Researcher: A tryptophan sits beside a glycine and a proline in a loop of our target, a DUF4326 domain-containing protein from Actinomycetes.

The target: MSERSPSLPEGTETWSEDERERARRVLAGRATAVNVRRNGPHRRLVPWLLSQDLLTYVGHRGGRHGWPESDFASPFVKQARTDRVAARDAYEEWLNGSPELLRRIDEGELAGRALGCWCAPEPCHAEVLARRAGRGAG

The starting antibody Fv: VH: EVQLVESGGGLVQPGGSLRLSCAASGFDIDYYRIHWVRQAPGKGLEWVAYIFPEFSFTYYADSVKGRFTISADTSKNTAYLQMNSLRAEDTAVYYCARGSSWEWRAIGGFDYWGQGTLVTVSS VL: DIQMTQSPSSLSASVGDRVTITCRASQSIGIYLAWYQQKPGKAPKLLIYSFKKLQSGVPSRFSGSRSGTDFTLTISSLQPEDFATYYCQQSFFAEITFGQGTKVEIK

This is the structural model for those sequences.
Amino acid sequence: MSERSPSLPEGTETWSEDERERARRVLAGRATAVNVRRNGPHRRLVPWLLSQDLLTYVGHRGGRHGWPESDFASPFVKQARTDRVAARDAYEEWLNGSPELLRRIDEGELAGRALGCWCAPEPCHAEVLARRAGRGAG
Amino acid sequence: EVQLVESGGGLVQPGGSLRLSCAASGFDIDYYRIHWVRQAPGKGLEWVAYIFPEFSFTYYADSVKGRFTISADTSKNTAYLQMNSLRAEDTAVYYCARGSSWEWRAIGGFDYWGQGTLVTVSS
Amino acid sequence: DIQMTQSPSSLSASVGDRVTITCRASQSIGIYLAWYQQKPGKAPKLLIYSFKKLQSGVPSRFSGSRSGTDFTLTISSLQPEDFATYYCQQSFFAEITFGQGTKVEIK
């Protein structure tokens, strides 16, 4: 655990440590992947992020909430079923060839936000986006 | 045509209560954050609260927390601001405004506003 | 709390002038800044969102830019209908804050 993390709000003592750490990252201004699956590992974190208007969805249209299609969604969904690391690496190469998406990230569209996906904490495209959003940190 | 119409303003004594309504048309309030913003006479804009009806999320400015309650009736496509324990400093024109939606990510902007309703808190 | 410090509080200008209004955020807010125009007795009108994108129907003489946490609204050639009060607004968090406003008056 980072002892330098910002203080969490009241009511988060019952969250998992992974959820609390991700909340601290977002509160510290770090773009951070989160799993939007309703009964998934971040089931307490995601509603709080939505109430704070700190979540940006980066996946395909779907799910119970009717998540809209994101321009940042990965085209490597089939590959991710069998090899999440390979799919994430393919996404990074694809993103590097997408100058308009890179411009939007570099301008700060994703800066300091939780990035909603379906696979965190497993490897996923949201990690690539979070790393890129952090390049201008400072 | 997207439209927001506020109503329920008026003159009220300190300590009194008033309920404002924000009737929406041309869109479904269930999928948008609906905000209340107030403006005291001759002063700037002050954000008050929002509701996101689909998720029942609410958030309040510190100046009104505990005194004001925002709610929505999605069957009437209307948001409400219940104002209790009113003070002279609550005197303002109250606007409702459409904020960000889940689906379209209206990033950073309130794109439609009502014309406002005046609340005067005076002895 | 994210504070938005807007300057100047008022200015006088003539039709045809270039007008610049600035807004400084107390912390990084990324792209999440909007500009509004308000005329007396009327609701605010959205001019610019995402710090530089013009809302539909807004004339191209309006533009927005950013340098770090400093945001600028520019009116390239002031028109009679542009005499109004202008507000910046951050929406990085759920808790919304506005600048205190800039009144643009006819000289």
């Amino acid at each position: 655990m980072s002892e330098r993390s910002p203080s969490l709000p009241e009511g988060t003592e019952t969250w998992s440590e992974d959820e609390r750490e991700r909340a601290r990252r977002v509160l510290a201004g770090r773009a951070t992947a989160v799993n939007v699956r309703r009964n998934g590992p971040h089931r307490r974190l995601v509603p709080w992020l939505l109430s704070q208007d700190l979540l940006t969805y980066v996946g395909h249209r779907g799910g119970r909430h009717g998540w809209p299609e994101s321009d940042f969604a990965s085209p490597f969904v089939k590959q991710a079923r069998t090899d999440r690391v390979a799919a994430r690496d393919a996404y990074e190469e694809w993103l590097n060839g997408s100058p308009e998406l890179l411009r939007r990230i570099d301008e700060g569209e994703l800066a300091g936000r939780a990035l909603g996906c379906w696979c965190a904490p497993e490897p996923c495209h949201a990690e690539v986006l979070a790393r890129r959003a952090g390049r201008g940190a400072g | 045509e997207v439209q927001l119409v506020e109503s329920g303003g008026g003159l009220v004594q300190p300590g009194g209560s008033l309920r404002l309504s924000c009737a929406a048309s041309g869109f479904d309030i269930d999928y948008y954050r609906i905000h209340w913003v107030r403006q005291a006479p001759g002063k700037g804009l002050e954000w008050v609260a929002y509701i996101f009806p689909e998720f029942s999320f609410t958030y309040y400015a510190d100046s009104v927390k505990g005194r004001f309650t925002i709610s929505a009736d999605t069957s009437k496509n209307t948001a409400y601001l219940q104002m209790n324990s009113l003070r002279a400093e609550d005197t303002a024109v109250y606007y409702c405004a459409r904020g960000s939606s889940w689906e379209w990510r209206a990033i950073g902007g309130f794109d439609y506003w009502g014309q406002g309703t005046l609340v005067t808190v005076s002895s | 709390d994210i504070q938005m410090t807007q300057s100047p509080s008022s200015l006088s200008a003539s039709v045809g002038d270039r007008v610049t209004i600035t807004c400084r955020a107390s912390q990084s807010i990324g792209i999440y800044l909007a500009w509004y125009q308000q005329k007396p007795g009327k609701a605010p009108k959205l001019l610019i969102y995402s710090f530089k994108k013009l809302q539909s129907g807004v004339p191209s003489r309006f533009s927005g830019s950013r340098s770090g946490t400093d945001f600028t609204l520019t009116i390239s050639s002031l028109q009679p209908e542009d005499f109004a009060t202008y507000y910046c607004q951050q929406s990085f968090f759920a808790e919304i804050t506005f600048g205190q406003g800039t009144k643009v008056e006819i000289k």

Modeller: Structures and outcomes here are all computed, with no measured affinity behind them. Numbering runs sequentially along each chain. I call binder residues heavy or light; the rest are the target's.

Researcher: Heavy Tyr59 grazes Ser51 and Gln52, light Lys52 salt-bridges Glu107, and light Phe92 lies against Gly112. How would heavy Tyr59Glu with light Lys52Arg and Phe92Met fare?

Modeller: Likely far worse than the start, our baseline. No reliable pose emerges, so the cause is unclear.

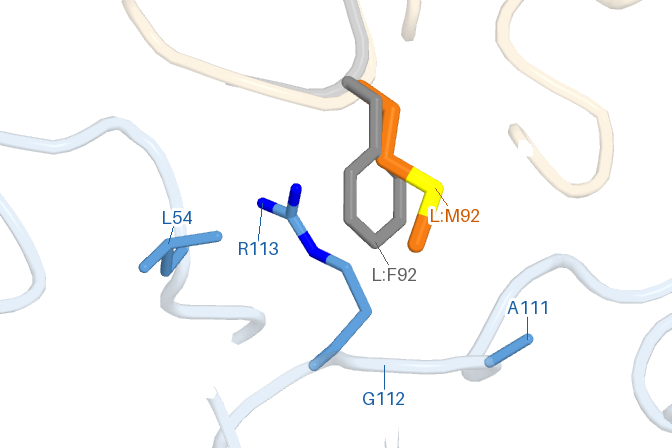
Light Phe92Met near Gly112 and Arg113, with the old side chain gray, the new orange and target residues blue. Here and below, any dashes link polar atoms that lie close in one sampled model; only those that persist from model to model count as bonds in the text.

Researcher: Heavy Arg33 salt-bridges Asp53, which heavy Ser100 brushes; heavy Phe55 touches His65, and light Ile31 covers Glu107 to Glu109. Will heavy Arg33Gly, Phe55Ser and Ser100Val with light Ile31Leu engage more strongly?

Modeller: No, far less strongly, by prediction. The pose becomes uncertain, perhaps for want of the salt bridge.

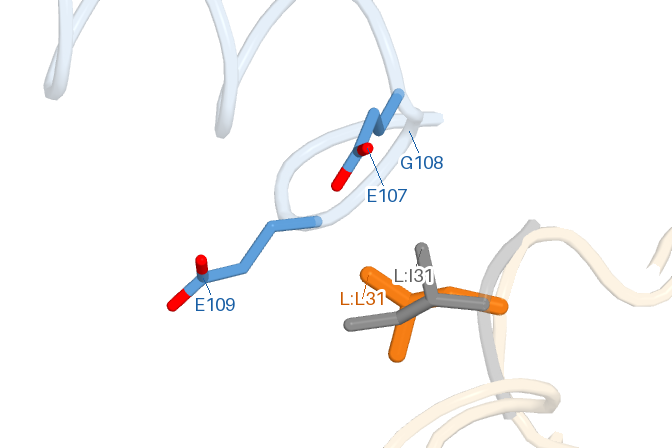
Light Ile31Leu by Glu107 to Glu109, overlaid on the earlier pose.

Researcher: In CDR-H3, heavy Trp102 contacts Leu50, His65, Trp67 and Pro68, heavy Glu103 skims Pro68, and heavy Ile107 skims Glu109. Better or worse after heavy Trp102Phe, Glu103Arg and Ile107Pro?

Modeller: Better in the model, so this becomes the baseline. Heavy Phe102 keeps His65 and Trp67, heavy Pro107 makes no lasting contact, and heavy Arg103 hydrogen-bonds to the His65 backbone. Arginine can donate to a carbonyl where glutamate cannot, which may help.

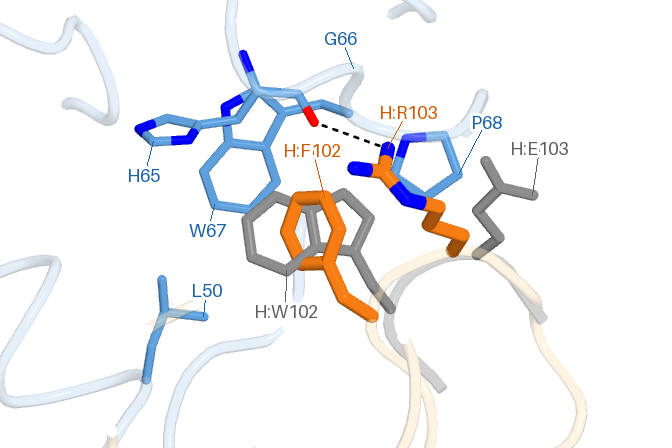
Heavy Trp102Phe and Glu103Arg near His65 and Trp67.

Researcher: Light Tyr32 hydrogen-bonds to Glu109 and Arg113, and light Phe51 rests on Glu107. Do light Tyr32Arg and Phe51Trp, with heavy Arg33Glu at the salt bridge, enhance affinity?

Modeller: No, predicted affinity drops sharply, without a trustworthy pose. Heavy Glu33 would plausibly repel Asp53.

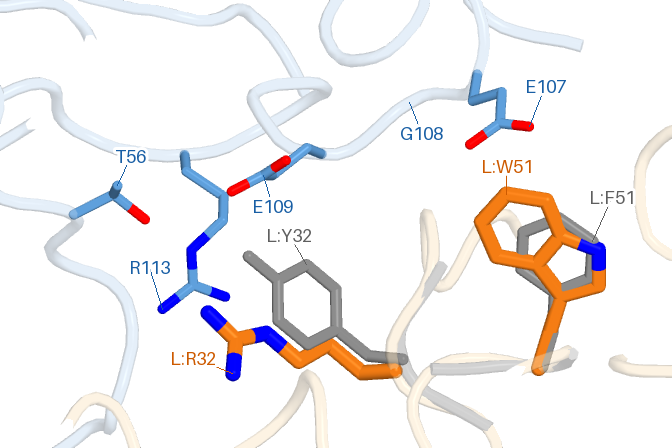
Light Tyr32Arg and Phe51Trp near Glu107 and Arg113, overlaid on the earlier pose.

Researcher: Heavy Tyr50 hydrogen-bonds to the Ser51 backbone, and light Phe93 leans on Leu54. How would heavy Tyr50Trp and light Phe93Tyr fare, with light Ile31Met and Tyr32Met beside Glu109?

Modeller: Likely far worse, and the binder cannot be placed confidently. Two hydrogen-bonding hydroxyls disappear, which could matter.

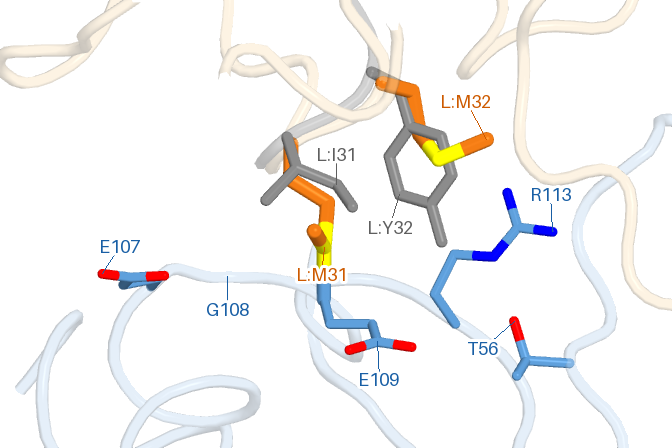
Light Ile31Met and Tyr32Met near Glu109 and Arg113.

Researcher: Light Phe92 and Phe93 both touch Leu54. Will light Phe92Ala and Phe93Ser, plus heavy Arg33Ser and Tyr50Trp facing Asp53 and Ser51, strengthen binding?

Modeller: No, it is predicted to be much weaker, again with no dependable pose. Small side chains presumably leave Leu54 uncovered and Asp53 unpaired.

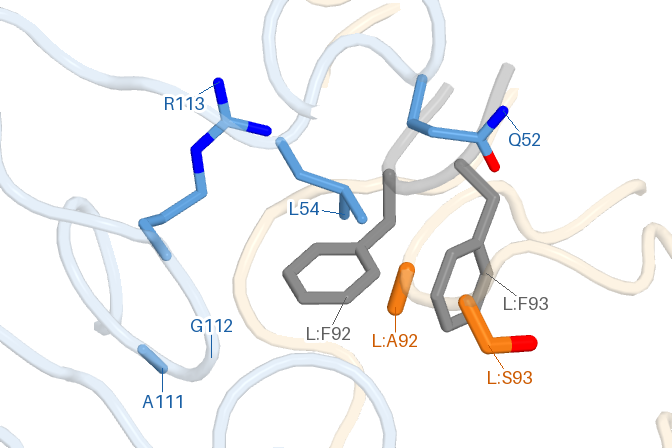
Light Phe92Ala and Phe93Ser near Leu54 and Gly112.

Researcher: Heavy Arg33 also bonds to the Leu50 backbone. Better or worse after heavy Arg33Asn with light Tyr32Ala, Phe51Ser and Phe93Ile, replacing the rings on Arg113, Glu107 and Leu54?

Modeller: Far worse, the model suggests. Every heavy Arg33 replacement has come without a convincing pose, though always alongside other mutations.

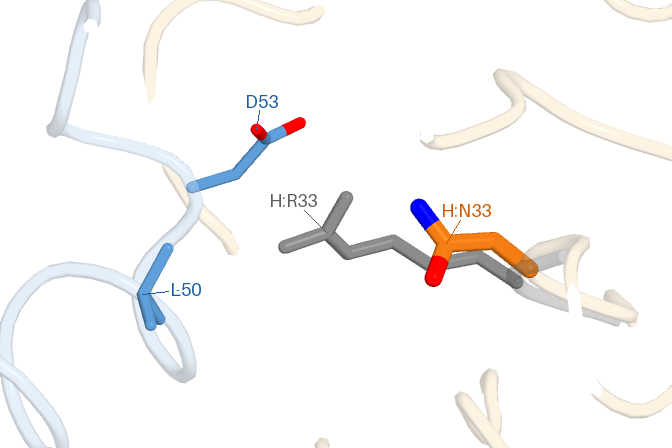
Heavy Arg33Asn near Leu50 and Asp53, overlaid on the earlier pose.

Researcher: Heavy Arg105 salt-bridges Glu109 but lies near the target's Arg104; light Ser28 has no regular partner, and light Tyr32 meets Arg113. Do heavy Arg105Thr with light Ser28Arg and Tyr32Arg enhance affinity?

Modeller: Yes, predicted affinity rises, and the baseline takes all three. Light Arg28 reaches Gly138, heavy Thr105 has no firm contact, and light Arg32 sits near the like-charged Arg113. These contacts hardly explain the gain, but light Tyr32Arg alone probably didn't sink the earlier trial.

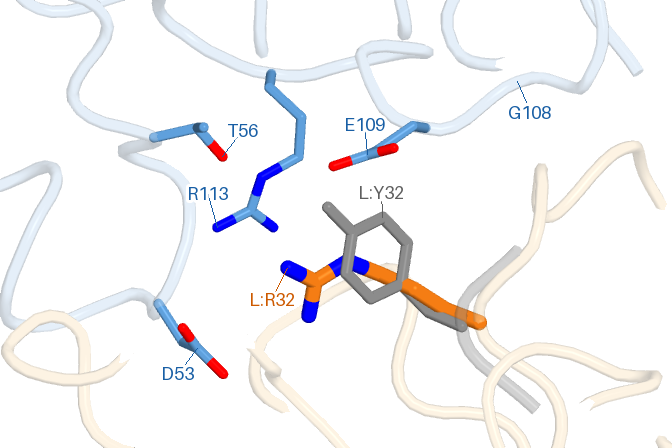
Light Tyr32Arg near Thr56, Glu109 and Arg113.

Researcher: Heavy Phe102 rests on Trp67, and heavy Arg103 bonds to the His65 and Gly66 backbone. How would heavy Phe102Ser and Arg103Tyr fare, with light Ile31Val on Glu107 to Glu109 and light Phe93Asp on Leu54?

Modeller: Likely far worse. Heavy Ser102 bonds to His65 but leaves Trp67, heavy Tyr103 merely packs, and light Val31 loses Glu107. Light Asp93 puts a charge against greasy Leu54, probably a poor match.

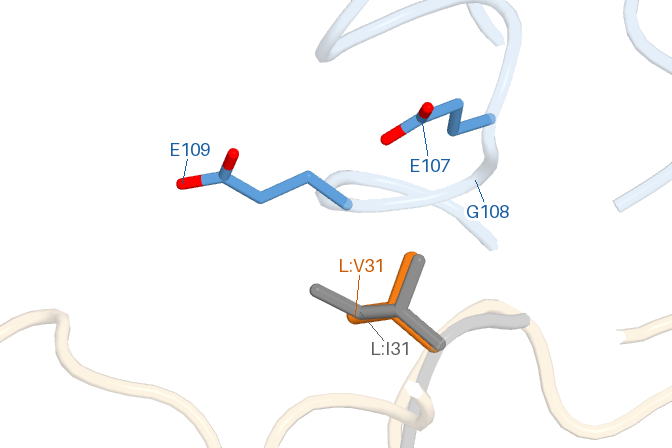
Light Ile31Val beside Glu107 to Glu109.

Researcher: From the same baseline contacts, will heavy Arg103Glu with light Ile31Val and Phe93Gly engage more strongly?

Modeller: No, far less strongly in the model. Light Val31 keeps all three neighbours, while heavy Glu103 and light Gly93 only brush the target. I suspect the lost backbone bonds and Leu54 packing.

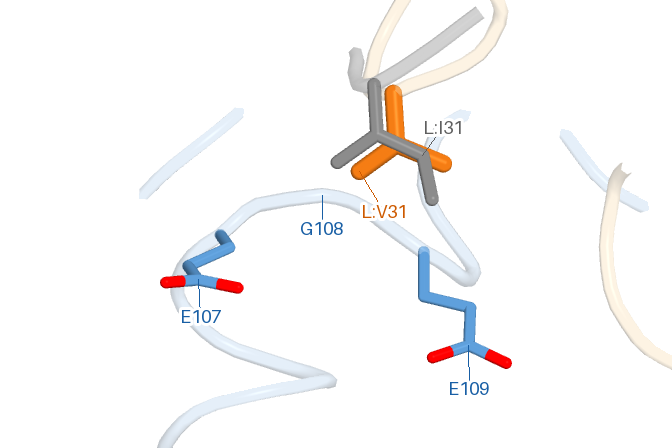
Light Ile31Val with Glu107, Gly108 and Glu109.

Researcher: Light Gly30 skirts Gly108, light Lys52 pairs with Glu107, and light Phe92 covers Ala111 and Gly112. Better or worse after light Gly30Asn, Lys52Met and Phe92Val, with heavy Arg103Ile at His65?

Modeller: Much worse, as modelled. Heavy Ile103 packs against Pro68, and the new light residues make only glancing contact. Neither isoleucine nor methionine can replace the polar bonds, a likely cost.

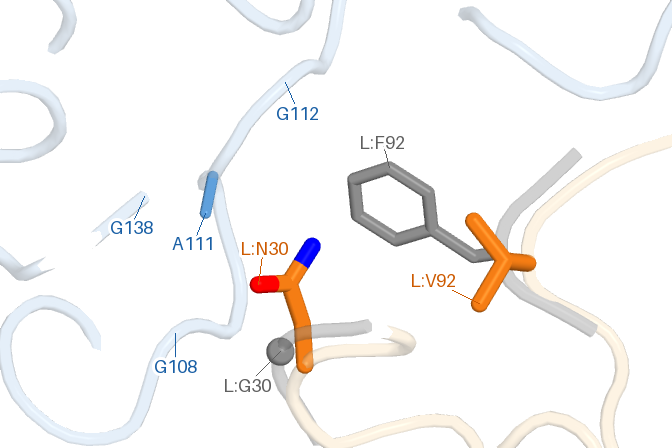
Light Phe92Val and Gly30Asn near Gly108, Ala111 and Gly112.

Researcher: Heavy Phe57 spans Pro47, Leu50 and Ser51. Does heavy Phe57Leu enhance affinity, together with heavy Phe102Ile at Trp67 and light Arg32Glu at Arg113?

Modeller: No, predicted affinity is greatly diminished. Heavy Ile102 keeps Trp67, but light Glu32 finds no stable partner despite the nearby positive charge. Heavy Leu57 misses Pro47, suggesting this helix needs a broad ring.

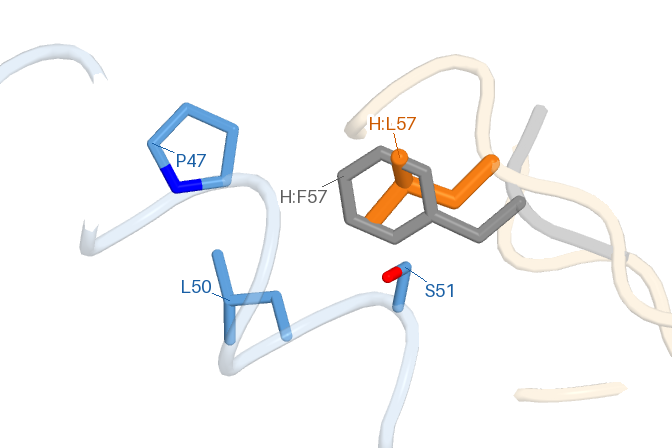
Heavy Phe57Leu against Pro47, Leu50 and Ser51.

Researcher: Heavy Trp104 and light Ser91 have no consistent contacts. How would heavy Trp104Thr and light Ser91Tyr fare, with heavy Phe102Leu at Trp67 and light Ile31Val at Glu107 to Glu109?

Modeller: Likely better, and all four join the baseline. Heavy Leu102 touches both Leu50 and Trp67, perhaps fitting between them more snugly. Light Val31 keeps its neighbours, while heavy Thr104 and light Tyr91 contact little or nothing. Heavy Glu54 gains a hydrogen bond to His65, and light Arg32 one to Thr56. No single mutation can take the credit.

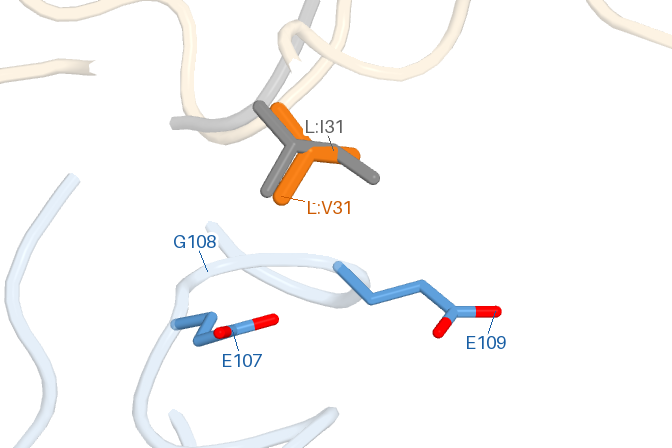
Light Ile31Val alongside Glu107 to Glu109.

Researcher: Will heavy Phe57Thr on the Pro47 helix, heavy Arg103Tyr at His65 and light Val31Leu over Glu107 to Glu109 strengthen binding?

Modeller: No, expect it to be far weaker. Heavy Thr57 retains only Ser51, heavy Tyr103 packs without the backbone bond, and light Leu31 loses Glu107. The grip seems to loosen in several places.

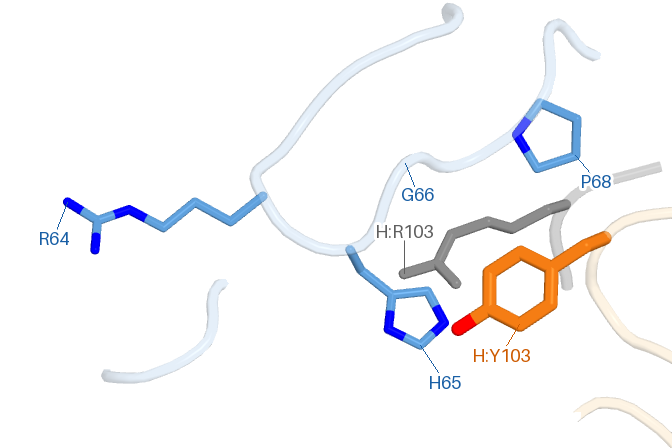
Heavy Arg103Tyr near His65 and Gly66.

Researcher: Heavy Ser100 now hydrogen-bonds to Asp53. Better or worse after heavy Ser100Gly, heavy Leu102Glu between Leu50 and Trp67, and light Lys52Gln at Glu107?

Modeller: Worse, by prediction. Heavy Gly100 loses the hydrogen bond and light Gln52 the salt bridge. Heavy Glu102 still packs, but its charge near Asp53 is probably unwelcome.

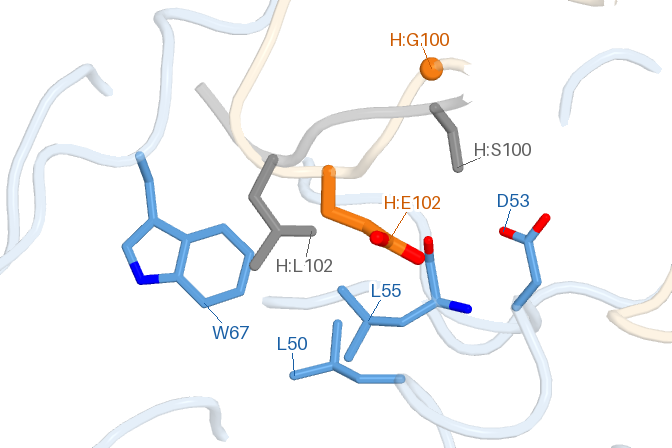
Heavy Leu102Glu and Ser100Gly near Leu50, Asp53 and Trp67.

Researcher: Light Arg28 touches Gly138, light Gly30 grazes Ala111, and light Arg32 bonds to Thr56. Do light Arg28Ser, Gly30Leu and Arg32Tyr enhance affinity?

Modeller: No, computed affinity falls steeply, and the pose shifts. Light Leu30 and Tyr32 both meet Ala111, but light Ser28 loses Gly138 and light Val31 loses both glutamates. Bulk replacing the glycine may displace this loop.

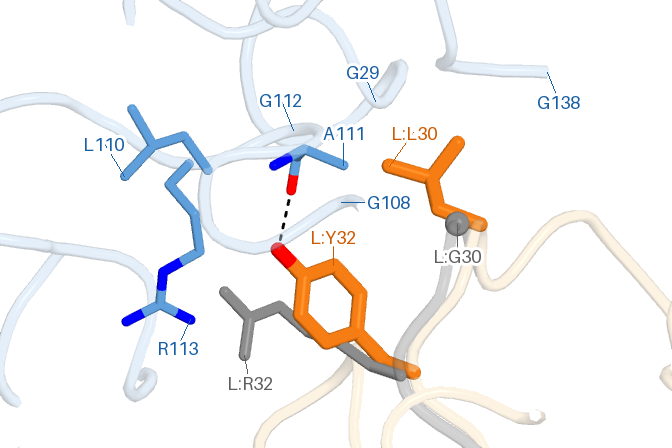
Light Arg32Tyr and Gly30Leu near Ala111 and Arg113, with the old binder overlaid on the new pose.

Researcher: Which design is best overall?

Modeller: The baseline that introduced heavy Leu102, predicted to be far better than the start, with a confidently modelled interface.

Its sequence: VH: EVQLVESGGGLVQPGGSLRLSCAASGFDIDYYRIHWVRQAPGKGLEWVAYIFPEFSFTYYADSVKGRFTISADTSKNTAYLQMNSLRAEDTAVYYCARGSSLRTTAPGGFDYWGQGTLVTVSS VL: DIQMTQSPSSLSASVGDRVTITCRASQRIGVRLAWYQQKPGKAPKLLIYSFKKLQSGVPSRFSGSRSGTDFTLTISSLQPEDFATYYCQQYFFAEITFGQGTKVEIK

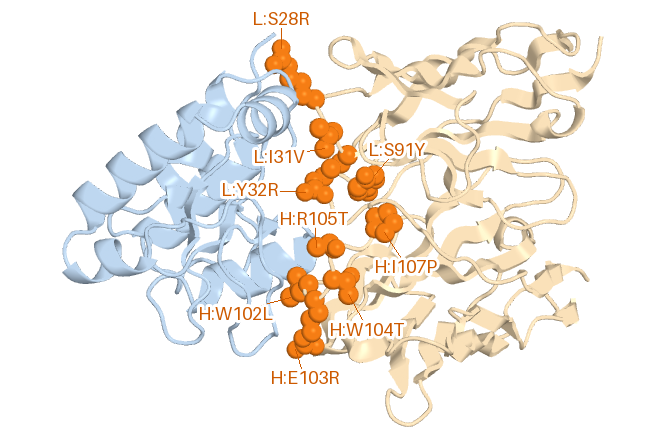
The final complex, target pale blue and binder pale orange, with side chains that differ from the start as orange spheres.

Researcher: What does this target want from a binder?

Modeller: Mutations came in groups, so each preference is an inference. The predictions favor positive partners for Asp53 and Glu107, from heavy Arg33 and light Lys52. They favor hydrogen-bond donors: heavy Tyr50 and Arg103 to the target's backbone, heavy Ser100 to Asp53, and light Arg32 to Thr56.

For packing, they favor heavy Phe57 on the Pro47 helix, heavy Leu102 between Leu50 and Trp67, light Phe92 on Gly112, light Phe93 on Leu54, and valine or isoleucine at light 31. They argue against acids near Asp53 or Leu54, shrinking those phenylalanines, and bulk at light Gly30.